User: The target is Vibrio ribosome recycling factor: MVTKVSDSMLTIALPSLIHRIGREHATALQAFAAEHRCTLKRVRRSRNWQCQGEPEDMLLLLRTIQASEMALSVSFVVAKLESGIQPYRQDTLSERLAHFVRENPAMTLAELMEKTGCTVAQARAAREAQEAW

The starting antibody Fv is: VH: DVQLQESGPSLVKPSQTLSLTCSVTGDFILFFRKSWIRKFPGNRLEYMGYVRYRGKTYYNPSLKSRISITRDTSKNQYYLDLNSVTTEDTATYYCANLDYEYWGQGTLVTVSA VL: DIVLTQSPATLSVTPGNSVSLSCRASQSIIYSLHWYQQKSHESPRLLIKFASIRVSGIPSRFSGSGSGTDFTLSINSVETEDFGMYFCQQRNEHLYTFGGGTKLEIK

Here is the predicted structure of the unmutated complex.
Amino acid sequence: MVTKVSDSMLTIALPSLIHRIGREHATALQAFAAEHRCTLKRVRRSRNWQCQGEPEDMLLLLRTIQASEMALSVSFVVAKLESGIQPYRQDTLSERLAHFVRENPAMTLAELMEKTGCTVAQARAAREAQEAW
Amino acid sequence: DVQLQESGPSLVKPSQTLSLTCSVTGDFILFFRKSWIRKFPGNRLEYMGYVRYRGKTYYNPSLKSRISITRDTSKNQYYLDLNSVTTEDTATYYCANLDYEYWGQGTLVTVSA
Amino acid sequence: DIVLTQSPATLSVTPGNSVSLSCRASQSIIYSLHWYQQKSHESPRLLIKFASIRVSGIPSRFSGSGSGTDFTLSINSVETEDFGMYFCQQRNEHLYTFGGGTKLEIK
Repeated sequence: MVTKVSDSMLTIALPSLIHRIGREHATALQAFAAEHRCTLKRVRRSRNWQCQGEPEDMLLLLRTIQASEMALSVSFVVAKLESGIQPYRQDTLSERLAHFVRENPAMTLAELMEKTGCTVAQARAAREAQEAW
Repeated sequence: DVQLQESGPSLVKPSQTLSLTCSVTGDFILFFRKSWIRKFPGNRLEYMGYVRYRGKTYYNPSLKSRISITRDTSKNQYYLDLNSVTTEDTATYYCANLDYEYWGQGTLVTVSA
Repeated sequence: DIVLTQSPATLSVTPGNSVSLSCRASQSIIYSLHWYQQKSHESPRLLIKFASIRVSGIPSRFSGSGSGTDFTLSINSVETEDFGMYFCQQRNEHLYTFGGGTKLEIK
């Protein structure tokens, strides 16, 4: 299976991170990042920070942050990570939809949307692609 | 709900390859990092490694020459192969996903002549 | 490797009393310390994540504290169902490691 999006390292810019979320939250996010094999670090001689990691790890990091009690306090980081992983999320979506349609032919469009976060148009396209052969 | 179930032999001879299967049932949510963890006699736990959805692996350096973790997404299964086992590999083996905290029941594998 | 040292190895307690379990890391792991419970013939069960965040469904008598290298799991008013093994685990770097465990047993 070949992906359209590189599995290589992503770098997500986090300008003026400490000013936006505070040092305590930045320290907690560094621990979250390390757990997911990502690196949150300050850009040398700058107020700017960056988060580096592979797309699949970034997705897991984002989910960890969103499930935490500090999610609203670090919404700046959530927005940046979400935007940065969107190409990977879109690229893997068709693979995940194809898997669900193939393994669960009776699954409704609503269920596909719930399981994958896709639009109804994407769910319909995935089902039609399987039926067309 | 997601369920993980280990299967494979309970007895393996020294120098052979220990091969286990983890079968995943339920919803599609165990798809990022598919782990193997073992518990030795005496209650020591060891993280062995993982395979990701697209096949990339990470292995505990202490096992890296002997371990292989692979997956078959069409069967919703993933596998552990541990080569050249010794009696020191006797343990209860768990398949797990630590991102969602799903664990199999564990399977005891004894390595003995 | 990051070594986690748990103490005591065994802790005997009468139900209703409170206990504290210690986990010390060989280097700073910030908050990346997780606590598991494992009863006989069961799989490990996550109690506390990131040092102090109780997992949904875990009784409030369980709490975690600490950061850096020194961490504590507290159980207020131990119940008979709490007896078993307790492990700390770190995820601060690529190789996850576990502590050697504390056995909580009835006095």

How does it sit?

Advisor: Every structure and binding verdict here comes from computation, not experiment. Numbering runs sequentially along each chain; binder residues carry VH or VL, and all others are the target's.

VL Ser32, His34, Arg91 and Tyr96 surround Glu35, while VL Phe50 rests against Phe32 and Thr64. VH Arg52 faces the acidic Glu54, Glu56 and Asp57, and other VH loops cover Leu60, Arg63 and His99.

User: What does VH R54H/D99L do?

Advisor: VH Arg54 contacts Thr3 and forms salt bridges with Asp91 and Glu95; VH Asp99 lies against Leu60. The mutant is a far poorer predicted binder than the start. With no reliable pose, contacts cannot explain why.

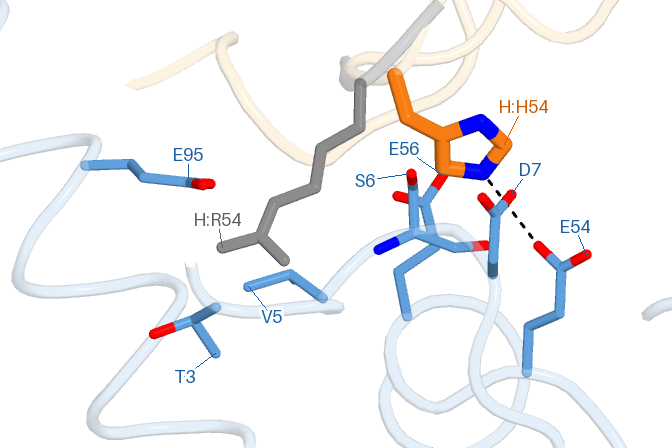
VH R54H near Thr3, Glu56 and Glu95, with old side chains gray, new ones orange and target residues blue. Only one of the repeated predictions is pictured each time, with dashes for its possible hydrogen bonds; the text goes by what most predictions agree on, which may be fewer bonds.

User: And VH D27W with VL F50D/R91K?

Advisor: VH Asp27 grazes Lys115, VL Phe50 covers Phe32, Glu35 and Thr64, and VL Arg91 pairs with Glu35. This is a much poorer predicted binder, again without a trustworthy pose. Putting a carboxylate near Glu35 may hurt, but the changes cannot be separated.

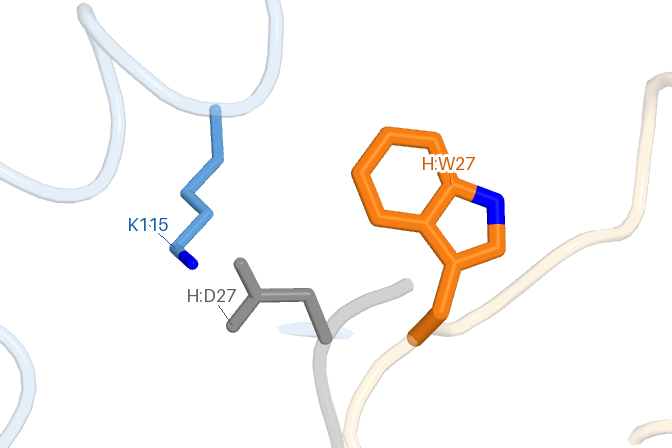
VH D27W near Lys115, overlaid on the earlier pose.

User: What about VH R52K?

Advisor: The arginine forms salt bridges with Glu54, Glu56 and Asp57. Lysine gives a better predicted binder, which becomes the running best. It keeps the Glu54 and Asp57 bridges and leans on Glu56. VH Leu30 gains Arg96 and VH Phe31 gains Leu59 and Tyr88, though VH Phe32 loses Leu60. The smaller cation may let the neighboring loop settle.

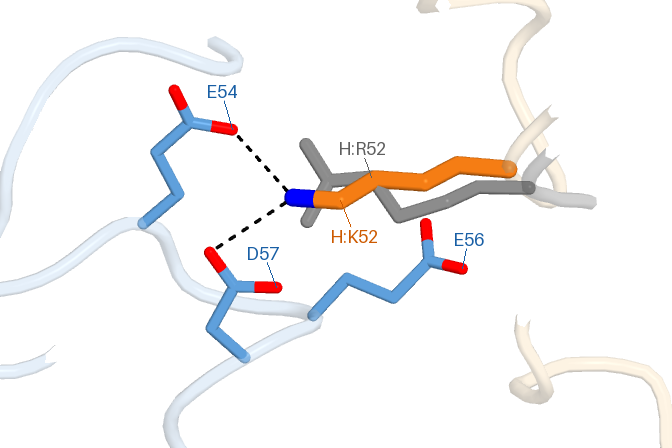
VH R52K beside Glu54, Glu56 and Asp57.

User: How does VH L30S/F31H with VL F50Y fare?

Advisor: VH Leu30 touches Arg96 and His99; VH Phe31 spans Glu56, Leu59, Tyr88, Thr92 and Arg96; VL Phe50 sits as before. The result is a poorer predicted binder than the running best. VL Tyr50 keeps its contacts and adds a hydrogen bond to Glu35, but VH Ser30 only skims Arg96 and VH His31 retains just Leu59. Lost VH packing is the likelier cause.

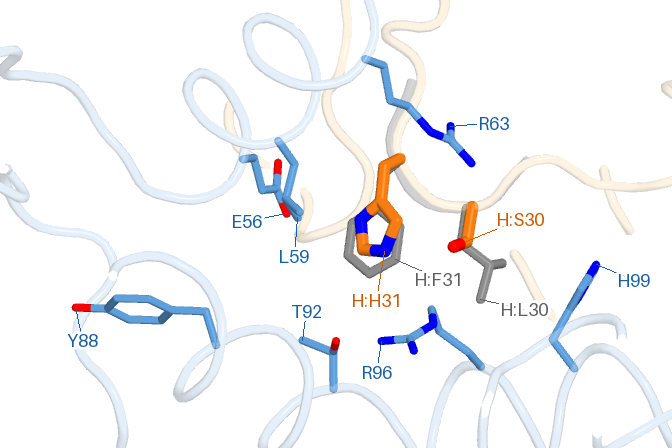
VH L30S/F31H near Leu59, Tyr88 and Arg96.

User: And VH F31Y with VL I53E?

Advisor: VH Phe31 fills that patch around Leu59, whereas VL Ile53 has no lasting contact. Together they make a better predicted binder, and both carry forward. VH Tyr31 preserves most of the packing and hydrogen-bonds to Glu95. VL Glu53 reaches Ser68 and bonds to the Glu69 backbone, despite their like charges. Either addition could account for the gain.

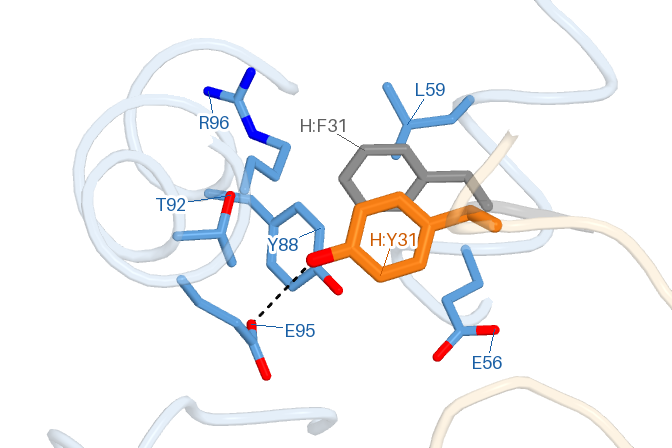
VH F31Y among Leu59, Tyr88, Glu95 and Arg96.

User: What happens with VH L30E and VL H94G?

Advisor: VH Leu30 touches Arg96 and His99, and VL His94 hydrogen-bonds to Arg37. The mutant is a comparable predicted binder, so the running best stays. VH Glu30 forms salt bridges with Arg89 and Arg96, and VL Gly94 bonds to Glu35 through their backbones. Losses, including VH Tyr53's hold on Glu95, may offset these gains.

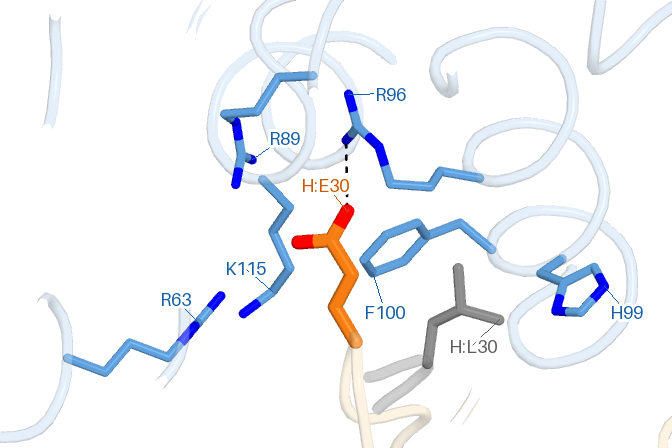
VH L30E near Arg89 and Arg96.

User: And VH L30T with VL N92K?

Advisor: These replace the same leucine and an asparagine that brushes Ala34. A far poorer predicted binder results. VH Thr30 scarcely reaches Glu95, VL Lys92 grazes Ala34 and Arg37, and the Fv shifts, breaking VH Lys52's bridge to Asp57. Threonine may be too short, or lysine unwelcome beside Arg37.

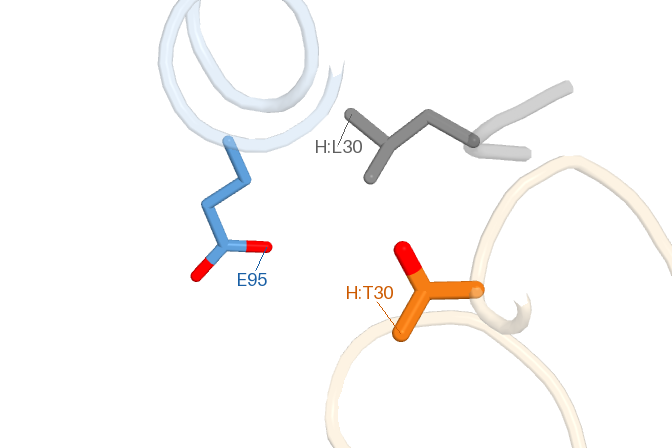
VH L30T near Glu95, with the old binder overlaid on the new pose.

User: What about VH Y53K/Y100D?

Advisor: VH Tyr53 bonds to Glu95 and, through its backbone, Glu56; VH Tyr100 lies against Leu60 and Arg63. This mutant is a much poorer predicted binder. VH Lys53 pairs with Glu95 and VH Asp100 with Arg63, but VH Leu30 loses Arg96 and VH Tyr31 loses Glu56. Salt bridges, which compete with water, probably cannot replace the rings' packing.

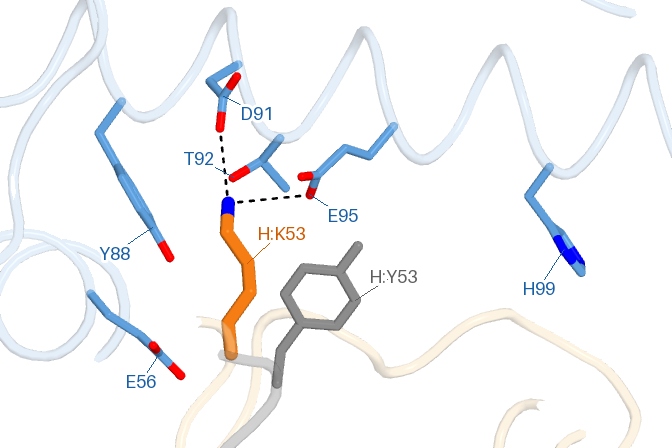
VH Y53K near Glu56, Tyr88 and Glu95.

User: How about VH R54S with VL Y31I/N92Y?

Advisor: VH Arg54 now touches Val5 and pairs with Glu95, VL Tyr31 rests on Ala28, and VL Asn92 brushes Ala34. The combination is a better predicted binder and becomes the running best. VH Ser54 makes a backbone hydrogen bond with Glu56, and VL Ile31 keeps Ala28. VL Tyr92 lies against Ala34, and its backbone, like VL Arg91's, bonds to Arg37. VL Ile30 also gains Thr27. A closer fit along this helix may help, though no change earns individual credit.

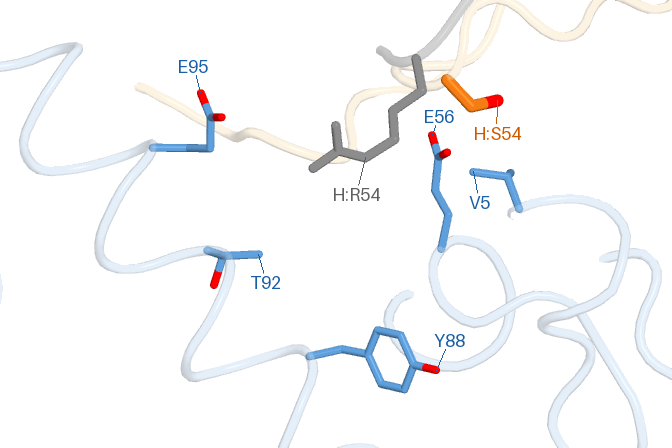
VH R54S near Val5, Glu56 and Glu95.

User: And VL E93D?

Advisor: The glutamate only skims Arg37. Shortening it yields a similar predicted binder, and it is not kept. VL Asp93 has no lasting contact, and the backbone bonds from VL Arg91 and Tyr92 to Arg37 disappear, suggesting they are dispensable.

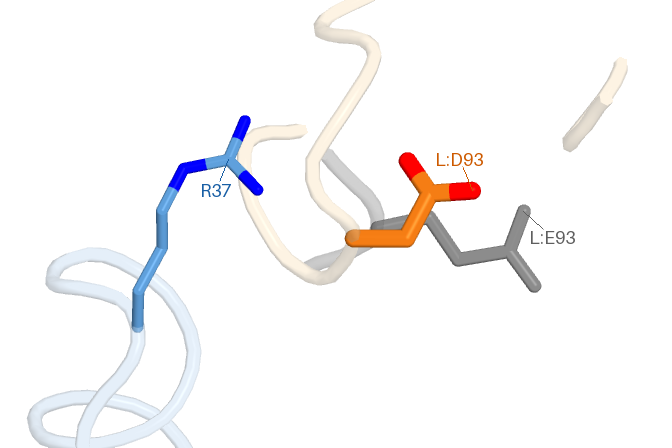
VL E93D near Arg37.

User: What does VL F50D/E53Y do?

Advisor: VL Phe50 covers Phe32, Glu35 and Thr64, while VL Glu53 meets Ser68 and Glu69. The pair makes a far poorer predicted binder. VL Asp50 retains only Phe32, VL Tyr53 only Glu69, and the Fv moves, losing contact with Ala28 and Ala31. Both mutants with VL Asp50 fare badly, suggesting that an acid suits this partly nonpolar site poorly, although neither isolates it.

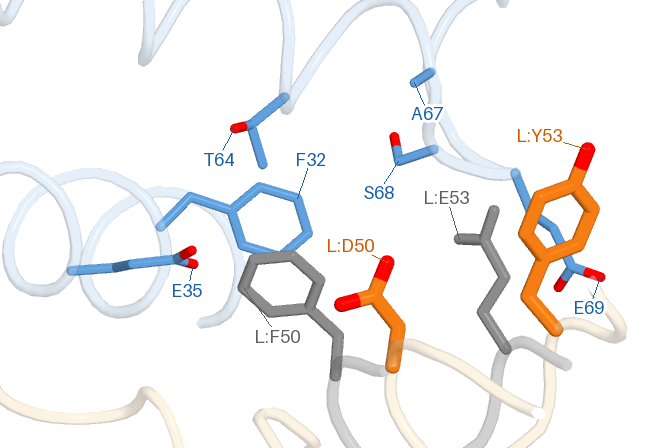
VL F50D/E53Y near Phe32, Glu35, Thr64 and Glu69.

User: And VH F28Y with VL H94G?

Advisor: VH Phe28 lies against Arg96 and His99, and VL His94 against Arg37. As a predicted binder it is about level with the running best, which stays. VH Tyr28 keeps His99. Arg37 apparently just swaps partners, leaving VL Arg91 and Tyr92 for the VL Gly94 backbone and VH Tyr50 and Tyr58.

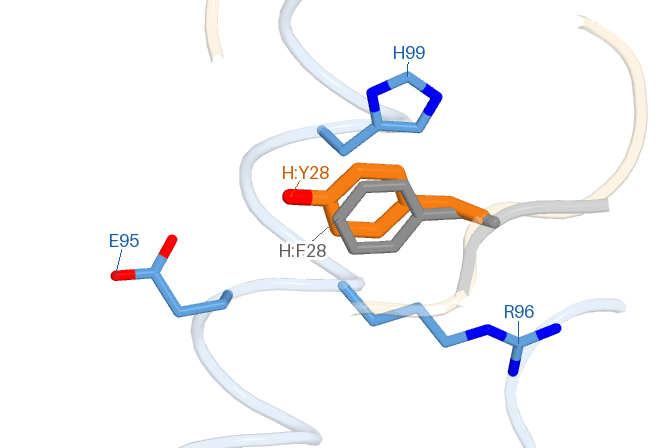
VH F28Y near Arg96 and His99.

User: What about VH F28Y alone?

Advisor: Again the starting ring touches Arg96 and His99. The mutant is neither a better nor a poorer predicted binder, and is left behind. VH Tyr28 moves to Phe100 while VH Tyr31 picks up Arg96, so the hydroxyl seems to offer no net benefit.

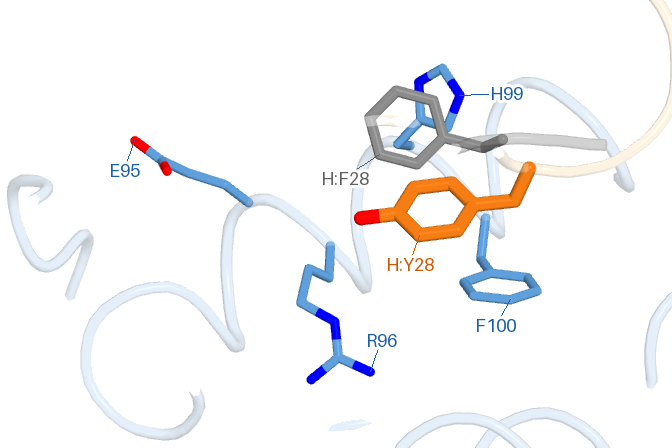
VH F28Y near Arg96, His99 and Phe100.

User: And VL E93N/H94G?

Advisor: VL Glu93 grazes Arg37, and VL His94 rests against it. This is a roughly equivalent predicted binder, so the running best stands. Both new residues form backbone bonds with Ala34, and Arg37 again shifts to VL Gly94 and VH Tyr50 and Tyr58. The loop appears to allow several comparable arrangements.

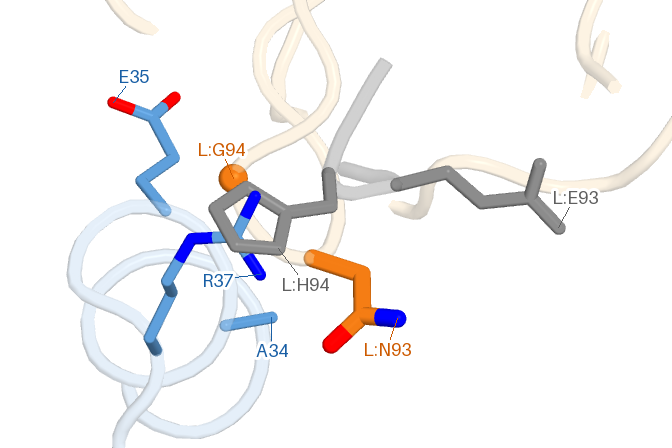
VL E93N/H94G near Ala34, Glu35 and Arg37.

User: Which design is best overall?

Advisor: The one carrying VH F31Y/R52K/R54S and VL Y31I/I53E/N92Y, a far better predicted binder than the start, with a confidently modelled interface: VH: DVQLQESGPSLVKPSQTLSLTCSVTGDFILYFRKSWIRKFPGNRLEYMGYVKYSGKTYYNPSLKSRISITRDTSKNQYYLDLNSVTTEDTATYYCANLDYEYWGQGTLVTVSA VL: DIVLTQSPATLSVTPGNSVSLSCRASQSIIISLHWYQQKSHESPRLLIKFASERVSGIPSRFSGSGSGTDFTLSINSVETEDFGMYFCQQRYEHLYTFGGGTKLEIK

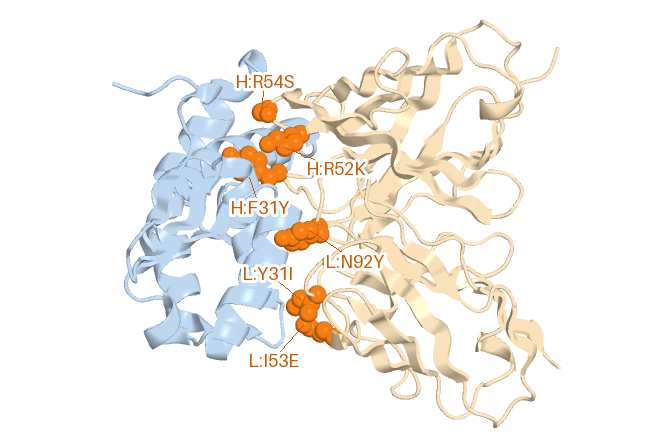
The final complex, target pale blue and binder pale orange, with changed side chains as orange spheres.

User: What does this target want from a binder?

Advisor: The predictions favor cations facing Glu54 and Asp57, with lysine over arginine at VH 52, the only gain traced to one change. They favor keeping VL Ser32, His34, Arg91 and Tyr96 around Glu35.

Aromatic rings appear to carry much of the rest: VH Tyr31 at Leu59, VH Tyr53 at Glu95, VH Tyr100 at Arg63, VL Phe50 at Phe32 and VL Tyr92 at Ala34. Small VH Ser54 and backbone-binding VL Glu53 fit too, while VH 28 and VL 93 and 94 tolerate the alternatives tried.

Judging from combined changes, the predictions disfavor short polar residues at VH 30, aspartate at VL 50, and trading well-packed tyrosines for charges, even when salt bridges form.